The target is a response regulator receiver domain-containing protein from Kriegella.

Target sequence: MKSVVYIIDDNMVSEFATKMVLQQSSIACDIFSFDNAEIGLENFVDSIKKGKNIPDVILLDLNMPGMDGWDFLAQLKTIAYPKNKIAIYVLSTFTSAKTREKARSHELVAGLFERPLSKINAESILSEKTD

Starting minibinder sequence: GIDDIEDIDIKIKIMDLGEYLFIQISIEVELKDGEIEASLDALIDKDNNLLEVPFFPKNAEKLLEILKGDKDKPYETLKEQAEKLLEIVIENL

All structures and binding outcomes described here come from computation, and none has been measured.

The first step, L43F in the binder's third strand, is predicted to impair binding. Leucine rests against the target's helical residues V13 and F16, whereas with phenylalanine the complex cannot be modelled reliably. The larger, rigid ring may not fit the space that leucine fills. The starting design remains the parent, the best design so far, on which each new substitution is made.

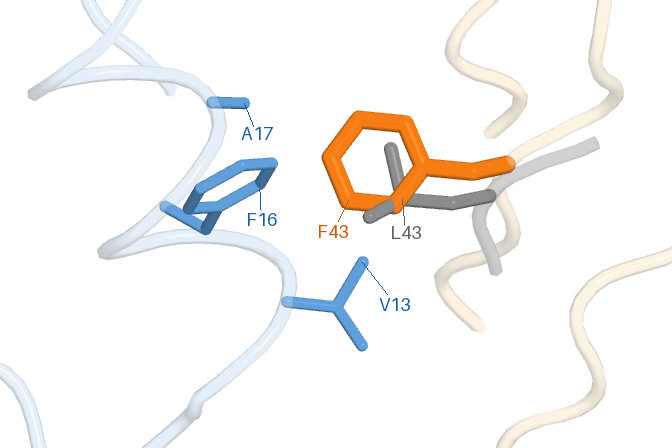
L43F is shown beside target V13, F16 and A17, with the old side chain in gray, the new one in orange and the target's residues in blue. In every panel, a dashed line is a polar contact in that particular model; the text follows the consensus of the predictions, so the two can differ.

With K11T, in the first strand, predicted binding is unchanged. The lysine forms a salt bridge with target E114, hydrogen-bonds to the backbone of T93 and lies against T93 and F94. The shorter threonine keeps none of these contacts, and binder S39 also loses its hydrogen bond to target R115. These interactions apparently add little overall, and the parent keeps its lysine.

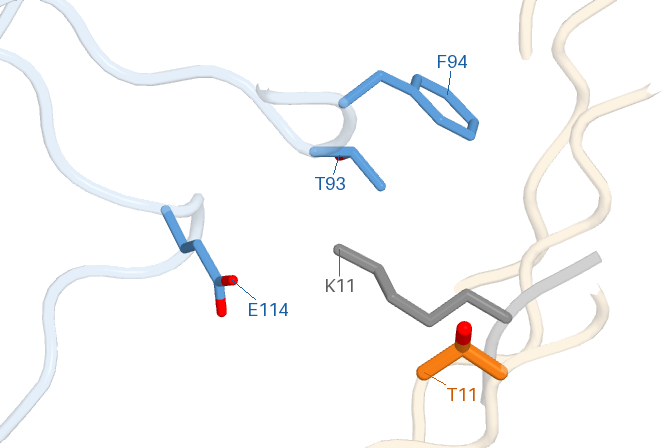
K11T is shown with target T93, F94 and E114.

The loop substitution N59D has a neutral predicted effect. Asparagine makes no lasting contact with the target, while aspartate accepts a hydrogen bond from target N63. Such a bond may only replace bonds that both groups already make with water. The substitution is not kept.

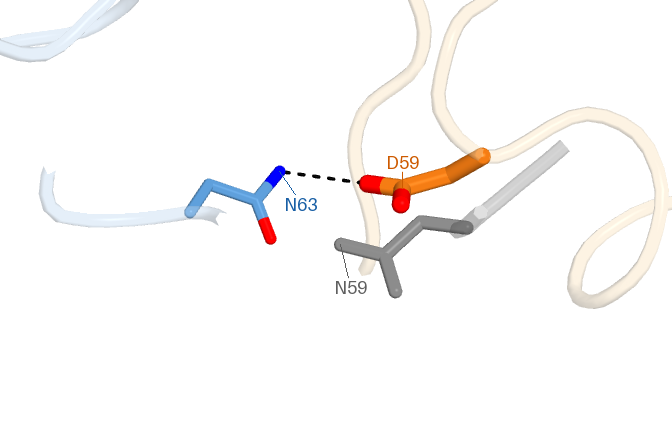
N59D is shown with target N63.

D41A, in the third strand, comes out behind in the prediction. The aspartate hydrogen-bonds to target N11, sits against N11 and V13, and pairs with the charge of R115. Alanine can make neither polar interaction, and the variant has no dependable modelled placement on the target. This suggests that the carboxylate helps position the binder, and D41 stays.

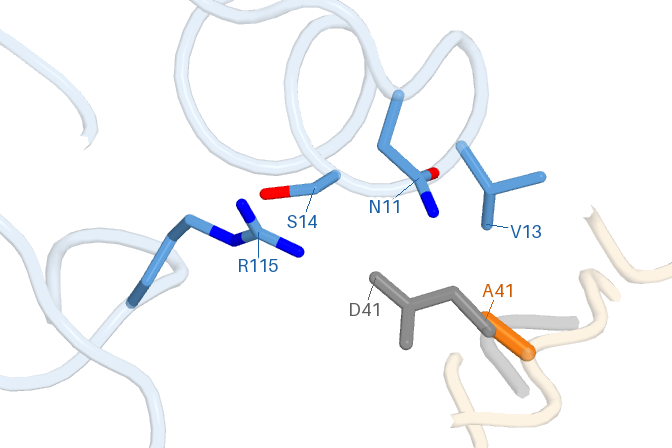
D41A is shown with target N11, V13, S14 and R115.

D16W, in the first strand, is expected to hurt. In the parent, this residue hydrogen-bonds through its backbone to target K119. Tryptophan has the same backbone groups, yet the way this variant binds is left uncertain, so the contacts do not explain the loss. The parent is retained.

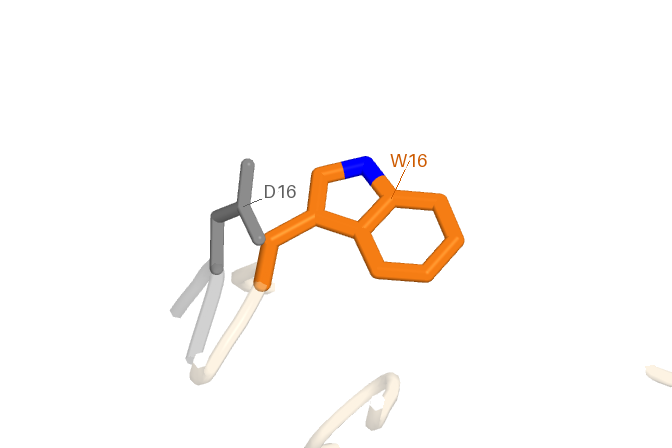
D16W is shown with no target residue near enough to be drawn.

For E37Q, in the third strand, the predicted effect is positive. Glutamate and glutamine both lie against F94, in a loop of the target. Binder F56 gains contacts with target N63 and F94, while binder K11 and S26 lose theirs with F94 and binder S39 gives up its hydrogen bond to R115. A neutral amide is plausibly easier than a carboxylate to shield from water beside an aromatic ring, although the surrounding shifts may also contribute. This design becomes the parent.

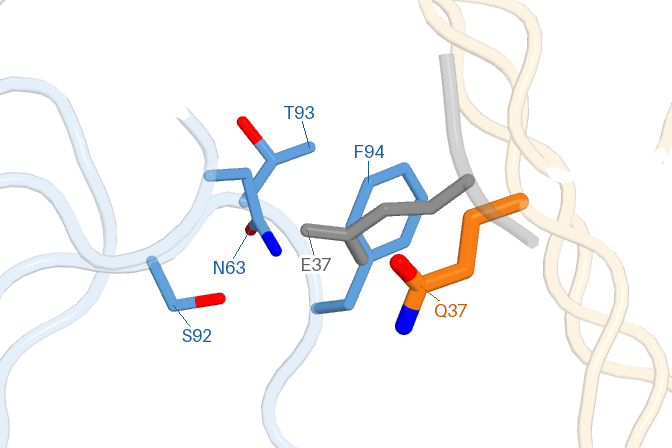
E37Q is shown with target N63, S92, T93 and F94.

Reversing a charge in the second strand with E30R leaves predicted binding about the same. Glutamate only grazes target S96 and A97, and arginine finds no lasting partner. Nearby, target F94 gains a contact with binder S26 and loses one with binder F56. Position 30 seems too peripheral for its charge to matter much, and the substitution is dropped.

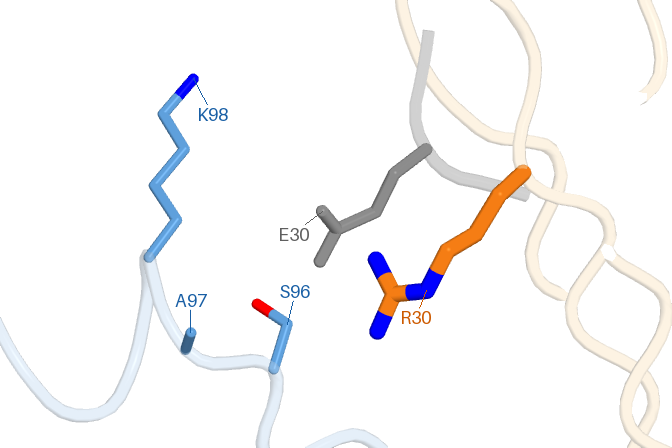
E30R is shown with target S96, A97 and K98.

P54F, in the fourth strand, is predicted to improve binding by a large margin. In the current parent the proline has no persistent target contact, but phenylalanine reaches target D10, N11 and V13, where a loop runs into a helix. Binder E52 also comes to rest on target M12. The ring probably covers surface that proline left open, and replacing proline may also let the strand take a more regular shape. The gain comes even though binder D41 loses its salt bridge with R115 and binder L43 loses touch with V13. F54 joins Q37 in the new parent.

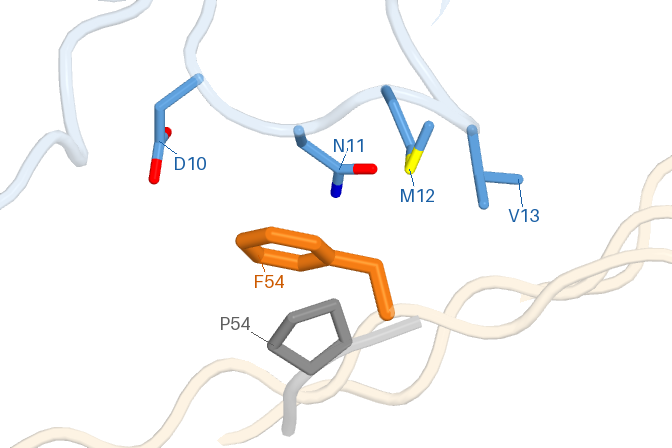
P54F is shown with target D10, N11, M12 and V13.

E52Q, in the same strand, makes no appreciable difference to the prediction. Both side chains lie against target M12 and V13, and the variant adds a hydrogen bond between binder E30 and target S96. The contact at position 52 probably depends on the side-chain length that the two residues share, more than on charge. The parent keeps E52.

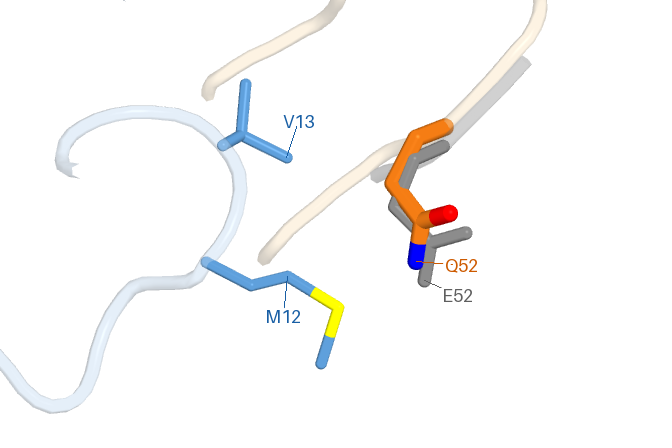
E52Q is shown with target M12 and V13.

Predicted binding is unchanged by E30D, in the second strand. Glutamate skims target S96 and A97, and the shorter aspartate skims only S96. Together with the arginine result, this suggests that neither length nor charge counts for much here, and E30 stays.

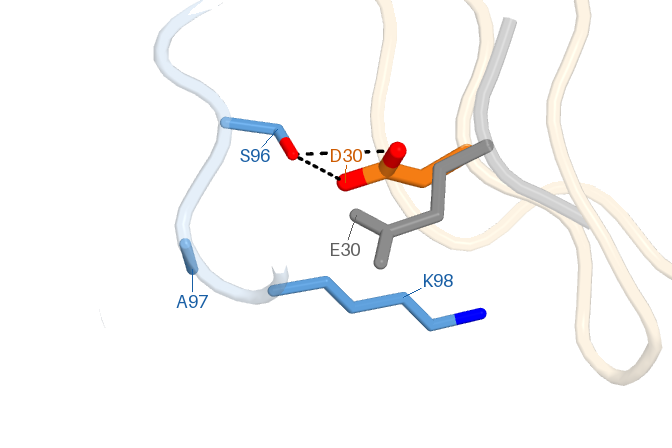
E30D is shown with target S96, A97 and K98.

K13M, in the first strand, comes out level with the parent in the prediction. Lysine forms a salt bridge with target E114 and a hydrogen bond to the backbone of R115. Methionine can form neither and only brushes R115 and P116. The lysine's bonds may be worth little more than the cost of drawing its charge out of water. The substitution is not carried forward.

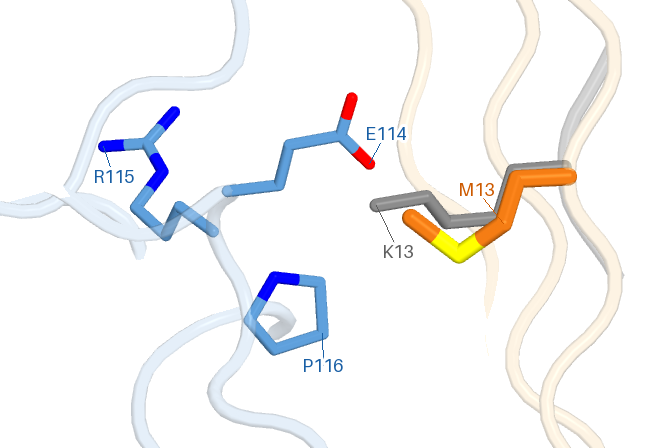
K13M is shown with target E114, R115 and P116.

Enlarging a fourth-strand ring with F56W is expected neither to help nor to hurt. Tryptophan meets target N63 and F94 just as phenylalanine does. Binder S26 gains a contact with F94, and binder Q24 loses a hydrogen bond to target T93. The site appears to accept either aromatic residue without rewarding the extra size, so F56 remains.

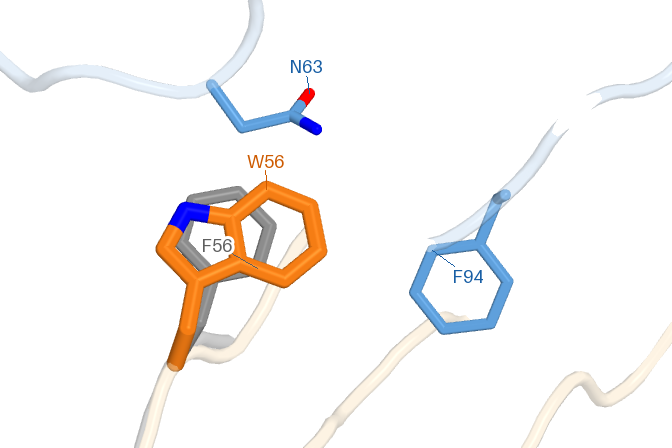
F56W is shown with target N63 and F94.

The predicted effect of E28L, in the second strand, is negative. Leucine keeps the glutamate's contact with target F94 and adds T95, while binder D9, K11 and S26 also come against F94. However, binder Q37 loses F94, binder Q24 loses its hydrogen bond to T93, and binder E52 loses M12. The branched hydrophobic side chain may shift how the sheet sits on the target, trading useful contacts for poorer ones. The parent stands.

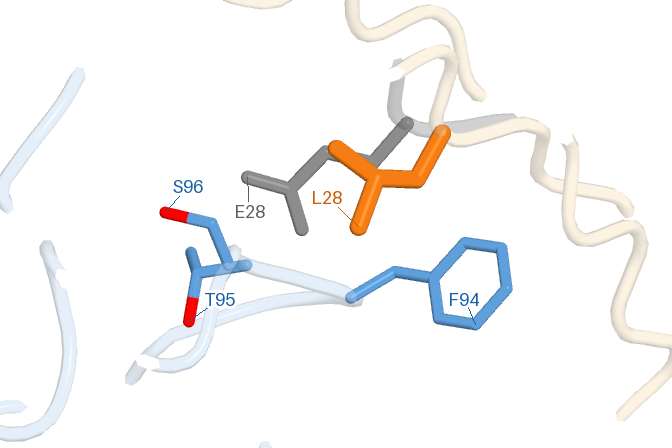
E28L is shown with target F94, T95 and S96.

F54L, in the fourth strand, is predicted to impair binding. Phenylalanine covers target D10, N11 and V13, whereas leucine touches N11, M12 and V13 and no longer reaches D10. Since phenylalanine is favored over both proline and leucine, the likely advantage is a broad, flat ring, which hydrophobicity alone does not replace. F54 is retained.

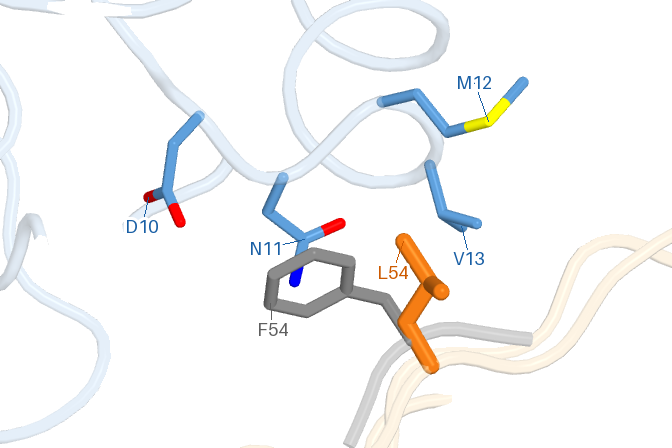
F54L is shown with target D10, N11, M12 and V13.

With S26I, in the second strand, predicted binding is reduced. Serine makes only glancing contact with target T93 and F94, and isoleucine presses against both. Binder D16 makes a backbone hydrogen bond to target K119, while binder K11 loses its salt bridge with E114. That loss is an unlikely explanation by itself, given the neutral result of K11T. More plausibly, the added bulk crowds the target loop, and the serine is kept.

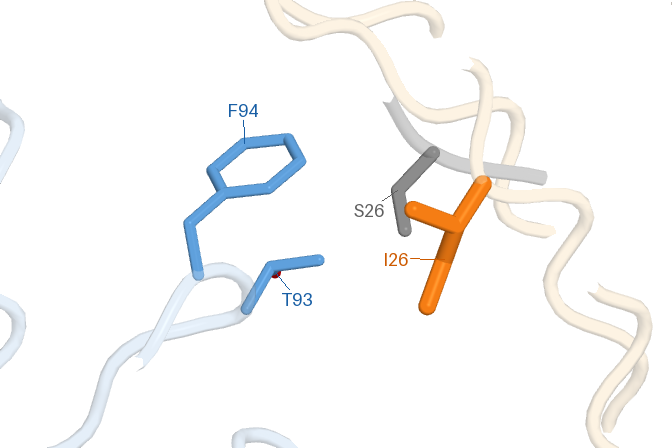
S26I is shown with target T93 and F94.

P57A, in the fourth strand, comes out ahead in the prediction. Neither proline nor alanine is in sustained contact with the target, so the contacts offer no explanation. Alanine restores a backbone NH and relaxes a conformational constraint, which might help the strand that carries binder F54 and F56. A57 is carried into the new parent alongside Q37 and F54.

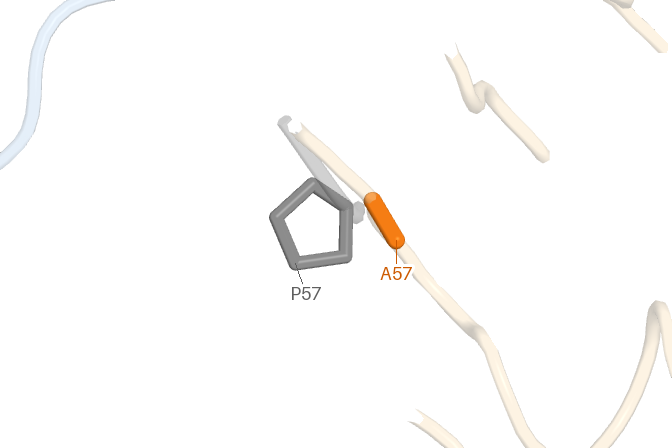
P57A is shown with no target residue within drawing range.

D41V, in the third strand, is expected to hurt severely. Valine preserves the aspartate's contact with target V13 but cannot hydrogen-bond to N11. Binder Q24 also loses its bond to the backbone of R115 and binder E52 loses V13, while binder E30 gains a salt bridge with target K98. Alanine and valine both remove the bond to N11, and this parent already lacks the D41 salt bridge with R115, so the hydrogen bond is probably the important interaction. D41 is kept.

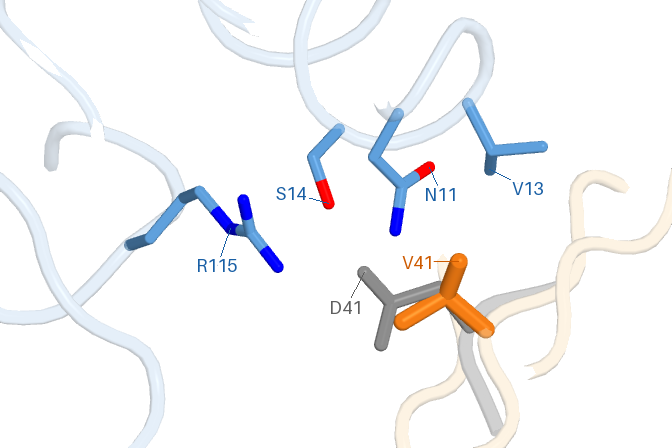
D41V is shown with target N11, V13, S14 and R115.

K11Y, in the first strand, leaves predicted binding essentially where it was. The lysine's salt bridge with target E114 disappears, and tyrosine settles on no target residue in its place. As with threonine, the result suggests that this bridge is dispensable. The parent is unchanged.

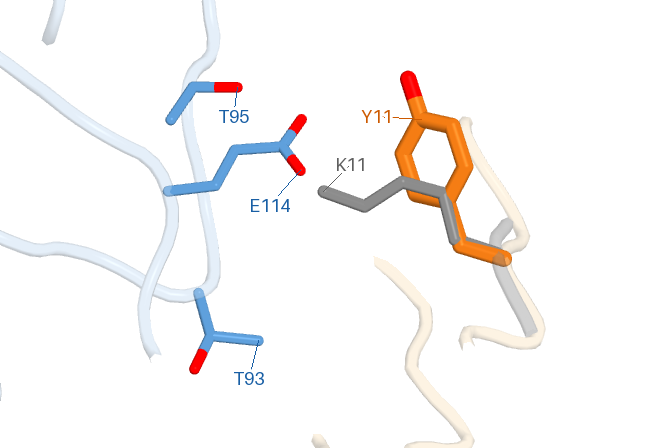
K11Y is shown with target T93, T95 and E114.

The best design overall carries E37Q, P54F and P57A. Its predicted binding is greatly improved over the starting design, and its interface is modelled with confidence.

Final minibinder sequence: GIDDIEDIDIKIKIMDLGEYLFIQISIEVELKDGEIQASLDALIDKDNNLLEVFFFAKNAEKLLEILKGDKDKPYETLKEQAEKLLEIVIENL

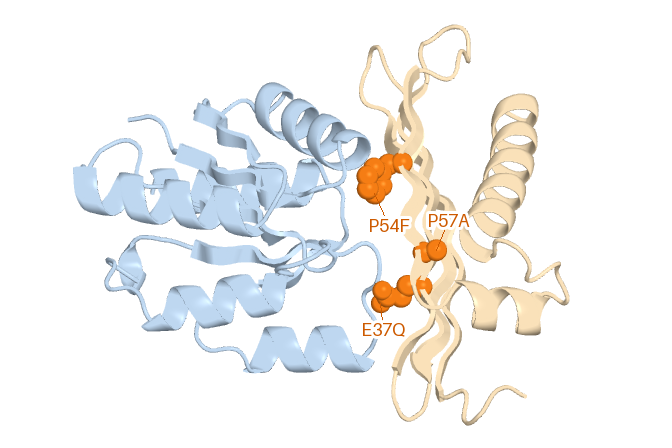
The whole final complex is shown with the target in pale blue, the binder in pale orange and the side chains that differ from the start as orange spheres.

Against this target, the predictions most strongly favor a well-fitted cover for the stretch from D10 to V13. On the binder, that means an aromatic ring at position 54 and an aspartate at 41 that can hydrogen-bond to target N11. Leucine is preferred to phenylalanine at 43, beside target F16. Binder M15, L17, Y20 and F22 extend the modelled interface over target V13, F16, A17, M20 and P116, and binder Q24 bonds to T93 and R115, but these positions were not varied.

Around target F94, the predictions favor a neutral glutamine at binder position 37, a small serine at 26 and glutamate at 28, with either phenylalanine or tryptophan at 56. Alanine is favored over proline at 57 despite making no lasting contact. Binder positions 11, 13, 30, 52 and 59 tolerate the substitutions tried, and the individual salt bridges to target E114 appear optional. The changes the predictions discourage are a nonpolar residue at 41, a smaller side chain at 54, tryptophan at 16, extra bulk at 43, and branched hydrophobic residues at 26 or 28, even though these add contacts around F94.